The starting design is a 71-residue helical minibinder, and it has no reliably predicted position on its target, an HPr domain-containing protein from Lachnospira eligens. Every structure and every outcome here is a computed prediction, not a measurement.

Target sequence: MKKGGNHMEVAINNIDKVRKFVDIVSRFDCDIDLVSGHTMVDAKSILGIFSLNIMKPMMMIIHDDEDKAQIIRNSLKAFAA

Starting binder: PSEEEIDKKVEMAIDVMEQYPEEADELADILFDAIVKTLGITDEEEIKYLRKVFRNIAKIIKAQAEAEAQQ

In silico complex, binder last:
């Protein structure tokens, strides 16, 4: 297994997953975004997430250094697509 | 209003719609209107965005309830 970058593909394809995902990402101080197609939203925003098609995997982008990004990815491994 | 205030209202709306999933479309419109009025949201683009969010949520709730009922 290779080390990951500052991004991770996630599946948050129901309301419970969205709630749990936001709970976890909100614990981290850095900016975290979700990308779906050409749209980017704040991963900590319930409004932003539900404006997207949550039935498709999305790319999470972590705006922090590699060490913090690895901690964040590990915290969210249950949502790996 | 702050994003946190809006998110809190959206969470409350989800809780209501999940209790009455067969009425989720109607509840989404009712709760959307109430929230816009309560928070004093007047920007037309923000209103369109929030309405879309509520309708997306209602669609998901109905789909989840339908799937559960067919088991």
């Amino acid at each position: 297994m290779k080390k990951g970058g500052n991004h991770m593909e996630v599946a948050i394809n129901n309301i419970d997953k969205v709630r749990k995902f936001v709970d976890i990402v909100s614990r981290f101080d850095c900016d975290i975004d979700l990308v779906s197609g050409h749209t980017m939203v704040d991963a900590k925003s319930i409004l932003g997430i539900f404006s997207l098609n949550i039935m498709k995997p999305m790319m999470m982008i972590i705006h922090d250094d590699e060490d913090k990004a690895q901690i964040i990815r590990n915290s969210l491994k249950a949502f790996a697509a | 209003p702050s994003e946190e205030e809006i998110d809190k209202k959206v969470e409350m709306a989800i809780d209501v719609m999940e209790q009455y999933p067969e009425e989720a479309d109607e509840l989404a419109d009712i709760l959307f209107d109430a929230i816009v009025k309560t928070l004093g949201i007047t920007d037309e683009e923000e209103i369109k965005y929030l309405r879309k969010v509520f309708r997306n949520i209602a669609k998901i709730i109905k789909a989840q309830a339908e799937a559960e009922a067919q088991q």

Each round makes substitutions in the best binder so far, the incumbent, and they are carried forward only if the variant ranks higher. Residues belong to the binder unless marked as the target's.

## Round 1: I57S

I57S, in helix 3, comes out behind in the prediction. It trades a branched hydrocarbon for a small hydroxyl group, but neither version docks convincingly, so no contact can explain the drop.

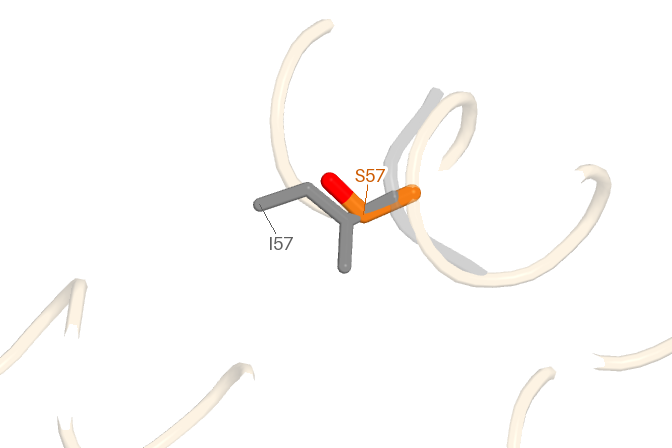
I57S, with the old binder laid onto the new pose and no target residue near enough to draw; close-ups show old side chains in gray, new in orange and target residues in blue. These views use one predicted model apiece and draw its polar contacts as dashes; some don't hold up in repeat predictions, and the text doesn't count them.

## Round 2: I57E

I57E leaves the ranking about where it was. With a negative charge here, the binder still finds no dependable placement, and the starting design remains the incumbent.

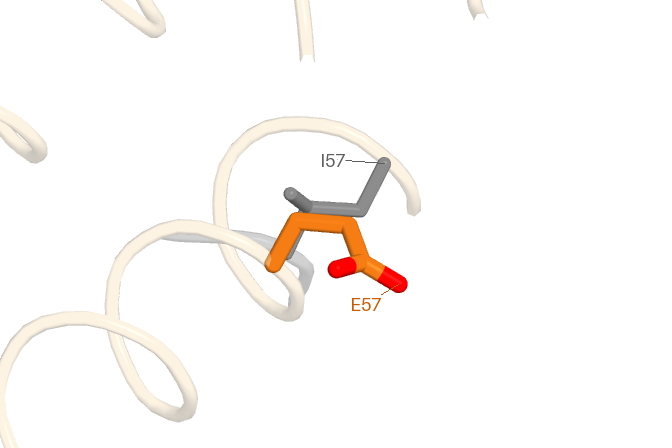
I57E, with the old binder laid onto the new pose and no target residue close enough to show.

## Round 3: E45R

E45R, a charge reversal in helix 3, ranks higher and becomes the incumbent. The binder now has a discernible pose, yet R45 makes no consistent contact with the target. Any benefit is presumably indirect, perhaps through overall charge.

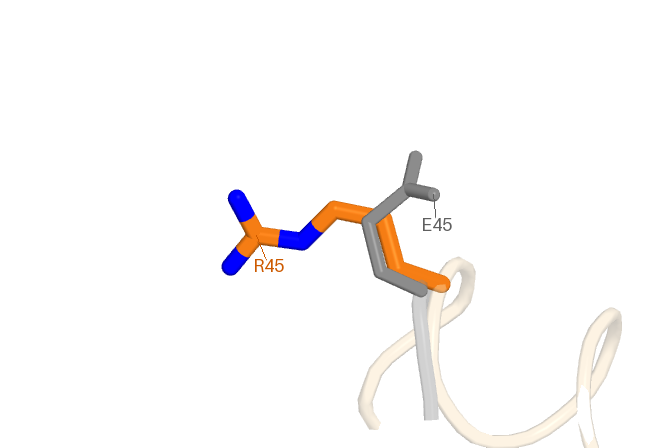
E45R, with no target residue within drawing range.

## Round 4: Y49L

With Y49L in helix 3, the design comes out far ahead in the prediction, and the substitution is kept. Tyrosine lay against target L47 and S51 and hydrogen-bonded to the serine. Leucine touches only target L47, while K52 gains a hydrogen bond to the backbone of target S51. A smaller, nonpolar side chain may let the helix settle more closely.

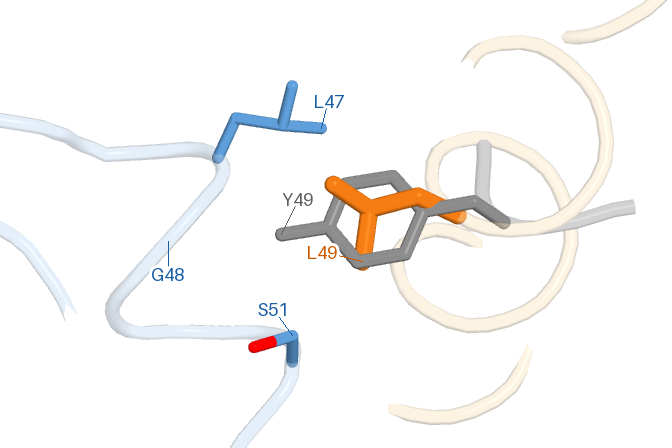
Y49L beside target L47, G48 and S51.

## Round 5: L49M/V53A/Q64E

L49M/V53A/Q64E, all in helix 3, ranks far higher and takes over as incumbent. Methionine keeps the contact with target L47. V53 touched target L47, F50 and S51, whereas alanine meets only F50. E64 loses glutamine's hydrogen bond to the target I15 backbone and just grazes target N14 and I15.

K52 now rests against target S51 instead of bonding to its backbone, and N56 gains a hydrogen bond to the backbone of target L52. Less bulk at 53 may allow a closer approach, but no single substitution can take the credit.

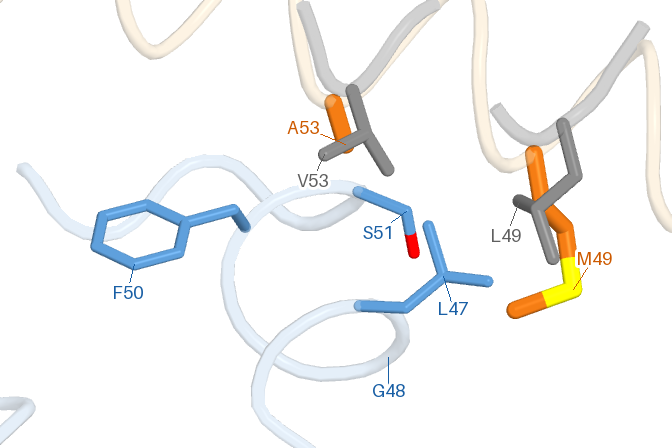
V53A and L49M with target L47, G48, F50 and S51.

## Round 6: E18Q/K52R/I61V

E18Q/K52R/I61V comes out ahead in the prediction, and all three are carried forward. In helix 1, Q18 replaces a salt bridge to target R19 with a neutral hydrogen bond. In helix 3, R52 leans on target S51 as lysine did, and the shorter V61 largely withdraws from target I15.

Elsewhere, E11 gains a backbone hydrogen bond with target R19, A53 reaches target S51, and E64 settles against target I15. The gain may lie in this broader adjustment.

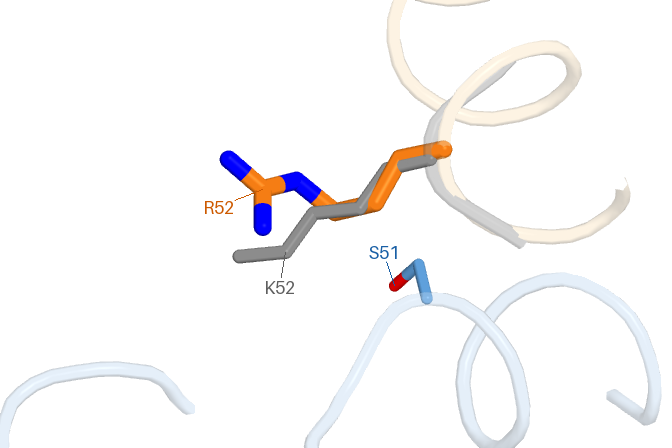
K52R next to target S51.

## Round 7: E64S

E64S ranks lower. In the incumbent, this glutamate late in helix 3 lies against target I15 and hydrogen-bonds to its backbone. Serine holds neither contact, probably because it is too short.

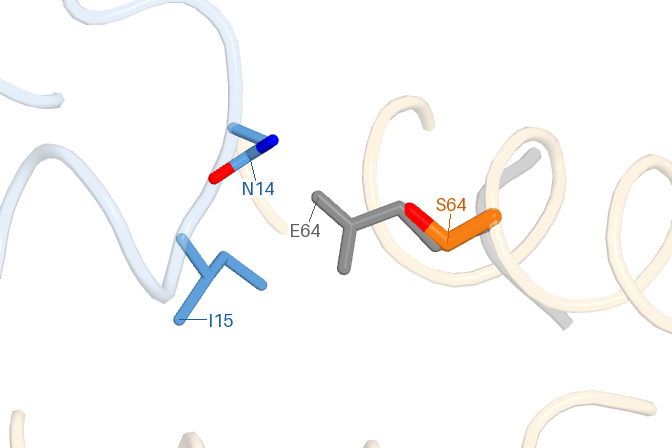
E64S near target N14 and I15.

## Round 8: D7K

D7K, in helix 1, falls behind in the prediction. Aspartate sits against target S45 and I46 and hydrogen-bonds to the backbone of target I46 and L47. Those residues begin a helix, where exposed amide groups typically welcome a carboxylate.

Lysine cannot accept such bonds. It instead touches target V22 and I46 and forms a salt bridge with target D23, while E11 moves near that same acid and loses its backbone bond with target R19. The new ion pair apparently does not compensate.

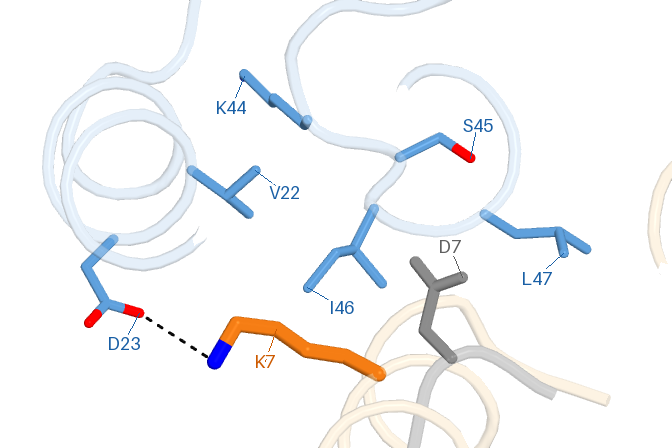
D7K among target V22, D23, K44, S45, I46 and L47.

## Round 9: M49H/I60V/V61I

M49H/I60V/V61I, in helix 3, ranks far lower. The more polar histidine only brushes target L47 and S51, where methionine lay against L47. V60 keeps target I15 and I54 but loses F50, and A53 loses target S51. I61 regains contact with target I15. Thinner hydrophobic packing is a plausible cause, though the three effects cannot be separated.

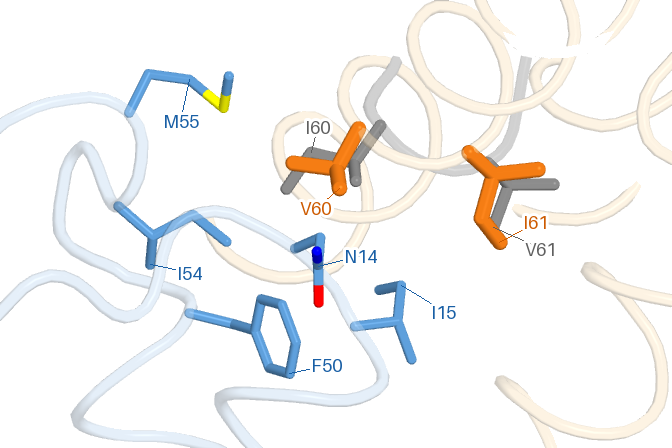
I60V and V61I with target N14, I15, F50, I54 and M55.

## Round 10: A53L

A53L puts the design far behind in the prediction. Alanine fits against target F50 and S51 from the middle of helix 3; with leucine, the binder no longer has a reliable pose. There is probably too little room for so large a side chain.

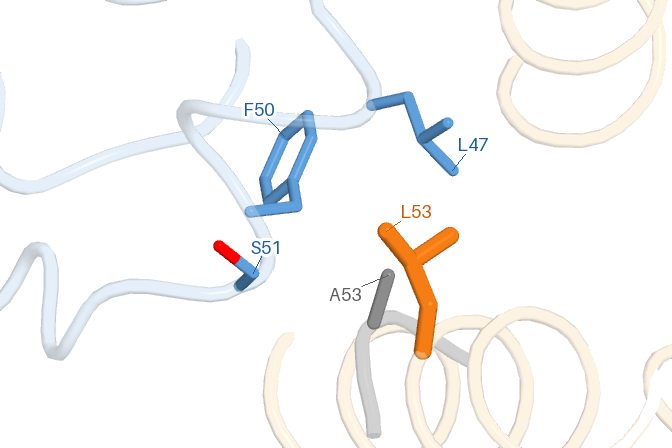
A53L by target L47, F50 and S51.

## Round 11: Q18K/N56R/I57V

The ranking drops steeply with Q18K/N56R/I57V. Lysine replaces the hydrogen bond to target R19 with a nearby like charge. N56 bonded to the backbone of target F50 and L52; arginine bonds to that of target S51 instead and lies along target residues 51 to 53. V57 still touches target F50. Repulsion and the lost backbone bonds are both reasonable suspects.

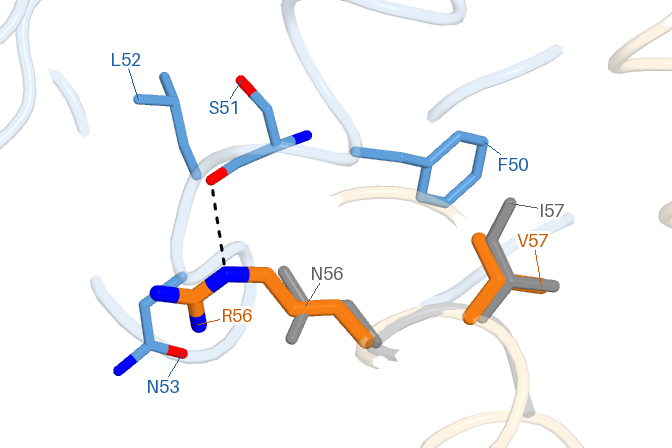
N56R and I57V with target F50, S51, L52 and N53.

## Round 12: I6F

I6F, in helix 1, comes out well behind in the prediction. Both side chains meet target L47, but with phenylalanine present, D7 loses its contact with target S45 and its bond to the target L47 backbone. The bulky ring seems to unseat its neighbor.

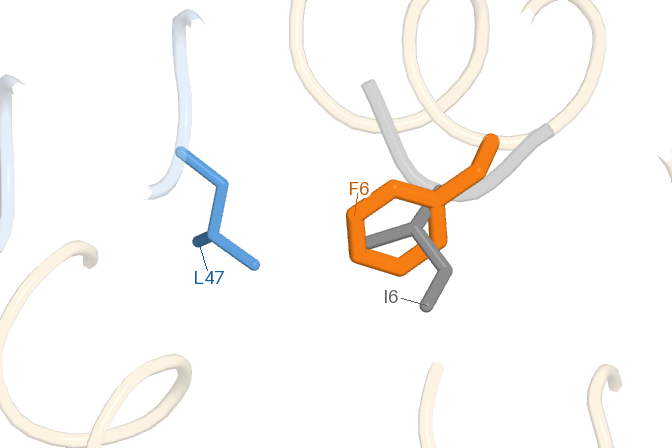
I6F against target L47.

## Round 13: D15E

D15E, in helix 1, ranks about level with the incumbent. The longer acid gives up the salt bridge and scarcely reaches target R19. E11 loses its backbone bond with target R19 and its contact with target I46, while Q18 picks up target I15. This particular salt bridge appears dispensable.

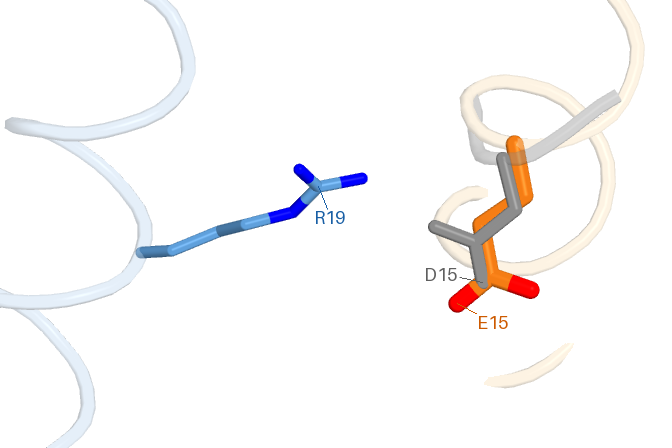
D15E near target R19.

## Round 14: D7E/E11D/L27V

D7E/E11D/L27V makes no real difference to the prediction. E7 preserves both target backbone bonds and adds a hydrogen bond to target S45. D11 keeps glutamate's contacts with target R19 and I46, and position 27, in helix 2, has no lasting contact either way. Acid length seems flexible at 7 and 11.

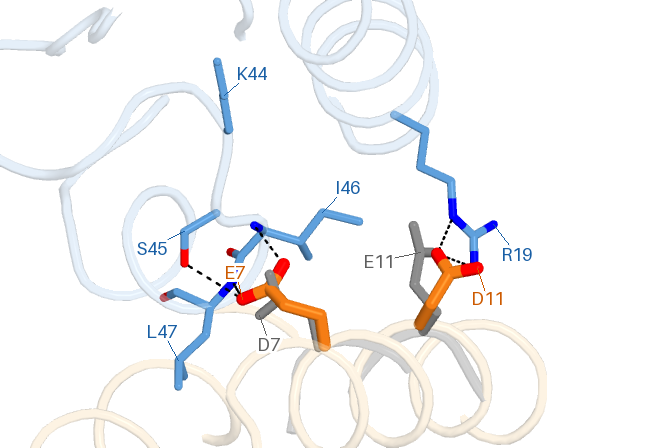
D7E and E11D with target R19, K44, S45, I46 and L47.

## Round 15: N56Q

With N56Q, the ranking holds steady. The longer amide retains the bonds to the backbone of target F50 and L52, and adds a backbone bond and packing at target I54. D7 and M49 also gain contacts, but A53, I60 and E64 each lose one, so the changes may cancel.

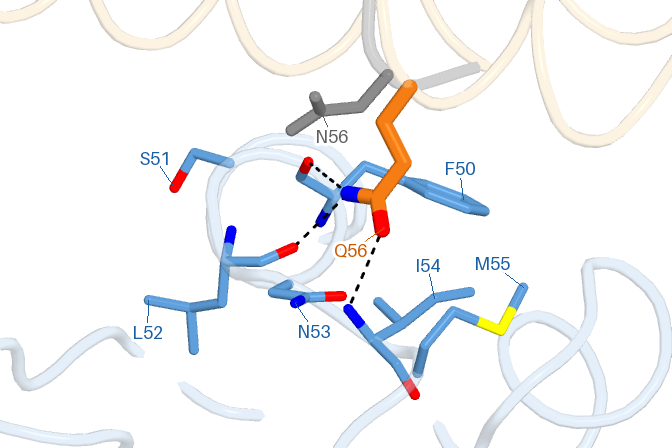
N56Q alongside target F50, S51, L52, N53, I54 and M55.

## Round 16: E11Y/V16I/D29E

E11Y/V16I/D29E comes out roughly even in the prediction. Tyrosine still covers target I46 but loses the salt bridge and backbone bond with target R19. Positions 16 (helix 1) and 29 (helix 2) make no stable target contact. New contacts from D7 to target S45 and Q18 to target I15 may offset the loss.

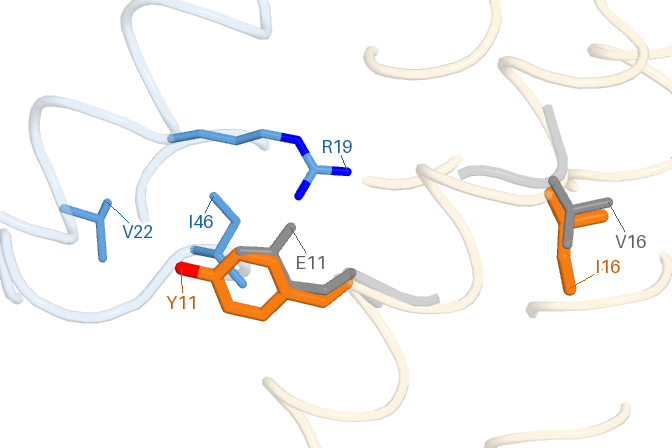
E11Y and V16I with target R19, V22 and I46.

## Round 17: D15H/Q18K/M49T

D15H/Q18K/M49T ranks much lower. Histidine loses the salt bridge to target R19, K18 touches target I15 but puts a positive charge beside R19, and E11 loses its backbone bond there. The smaller T49 still meets target L47. Both variants containing K18 fare badly, which suggests repulsion, although neither isolates it.

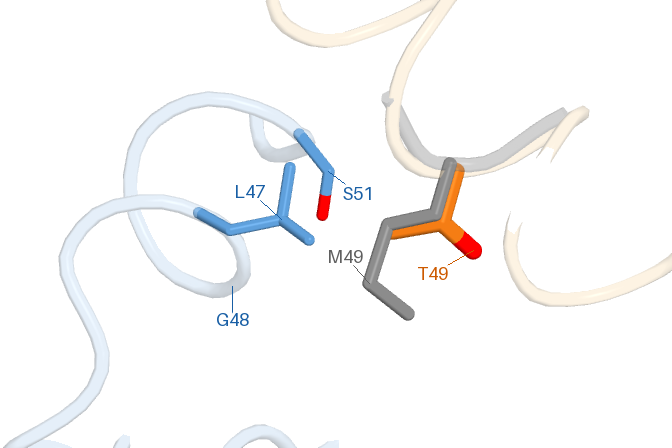
M49T with target L47, G48 and S51.

## Round 18: E11D/L50V/R52K

E11D/L50V/R52K ranks essentially alongside the incumbent. D11 maintains the contacts with target R19 and I46. In helix 3, V50 still meets target L47 and K52 still meets target S51, while V10 gains target L47. These conservative exchanges preserve the chemistry, which probably explains the tie.

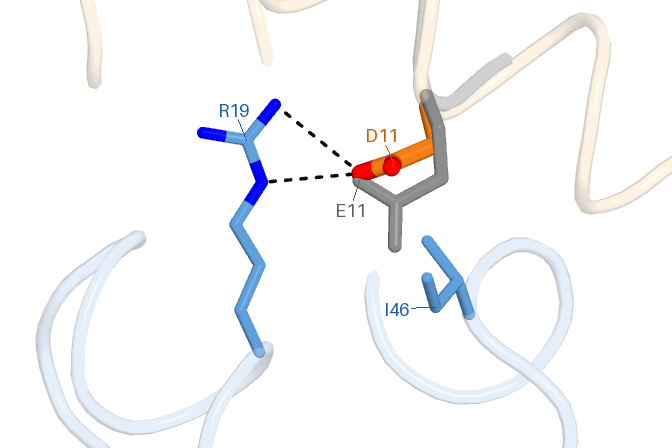
E11D beside target R19 and I46.

## What this target wants

The best design is the round 6 incumbent, which carries E18Q/E45R/Y49M/K52R/V53A/I61V/Q64E. It ranks far above the start and has a confidently predicted interface.

Final binder: PSEEEIDKKVEMAIDVMQQYPEEADELADILFDAIVKTLGITDEREIKMLRRAFRNIAKIVKAEAEAEAQQ

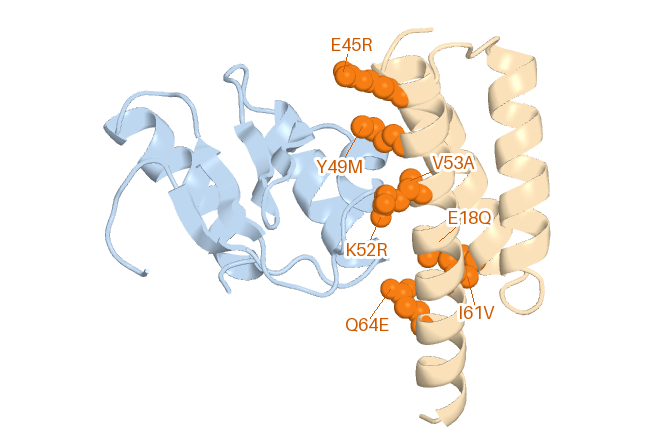
The whole final complex, with the target pale blue, the binder pale orange and side chains that differ from the start as orange spheres.

The predictions favor helices 1 and 3 covering the target's hydrophobic I15, I46, L47, F50 and I54 with aliphatic side chains. I6, M49 and L50 surround target L47, V10 meets target I46, and I14, I57 and I60 share target F50. Bulk needs limits: leucine does much better than tyrosine at 49, isoleucine than phenylalanine at 6, and alanine than leucine at 53.

They also favor polar groups that reach the target's backbone: an acid at 7 for target I46 and L47, an amide of either length at 56 for target F50 and L52, and glutamate rather than serine at 64 for target I15. Arginine or lysine at 52 can lie against target S51, and arginine is preferred to glutamate at 45, for reasons the contacts do not reveal.

Around target R19, the favored design places acids at 11 and 15 and glutamine at 18, though either salt bridge can be lost with little predicted cost. Avoid lysine at 7 and, on less direct evidence, at 18.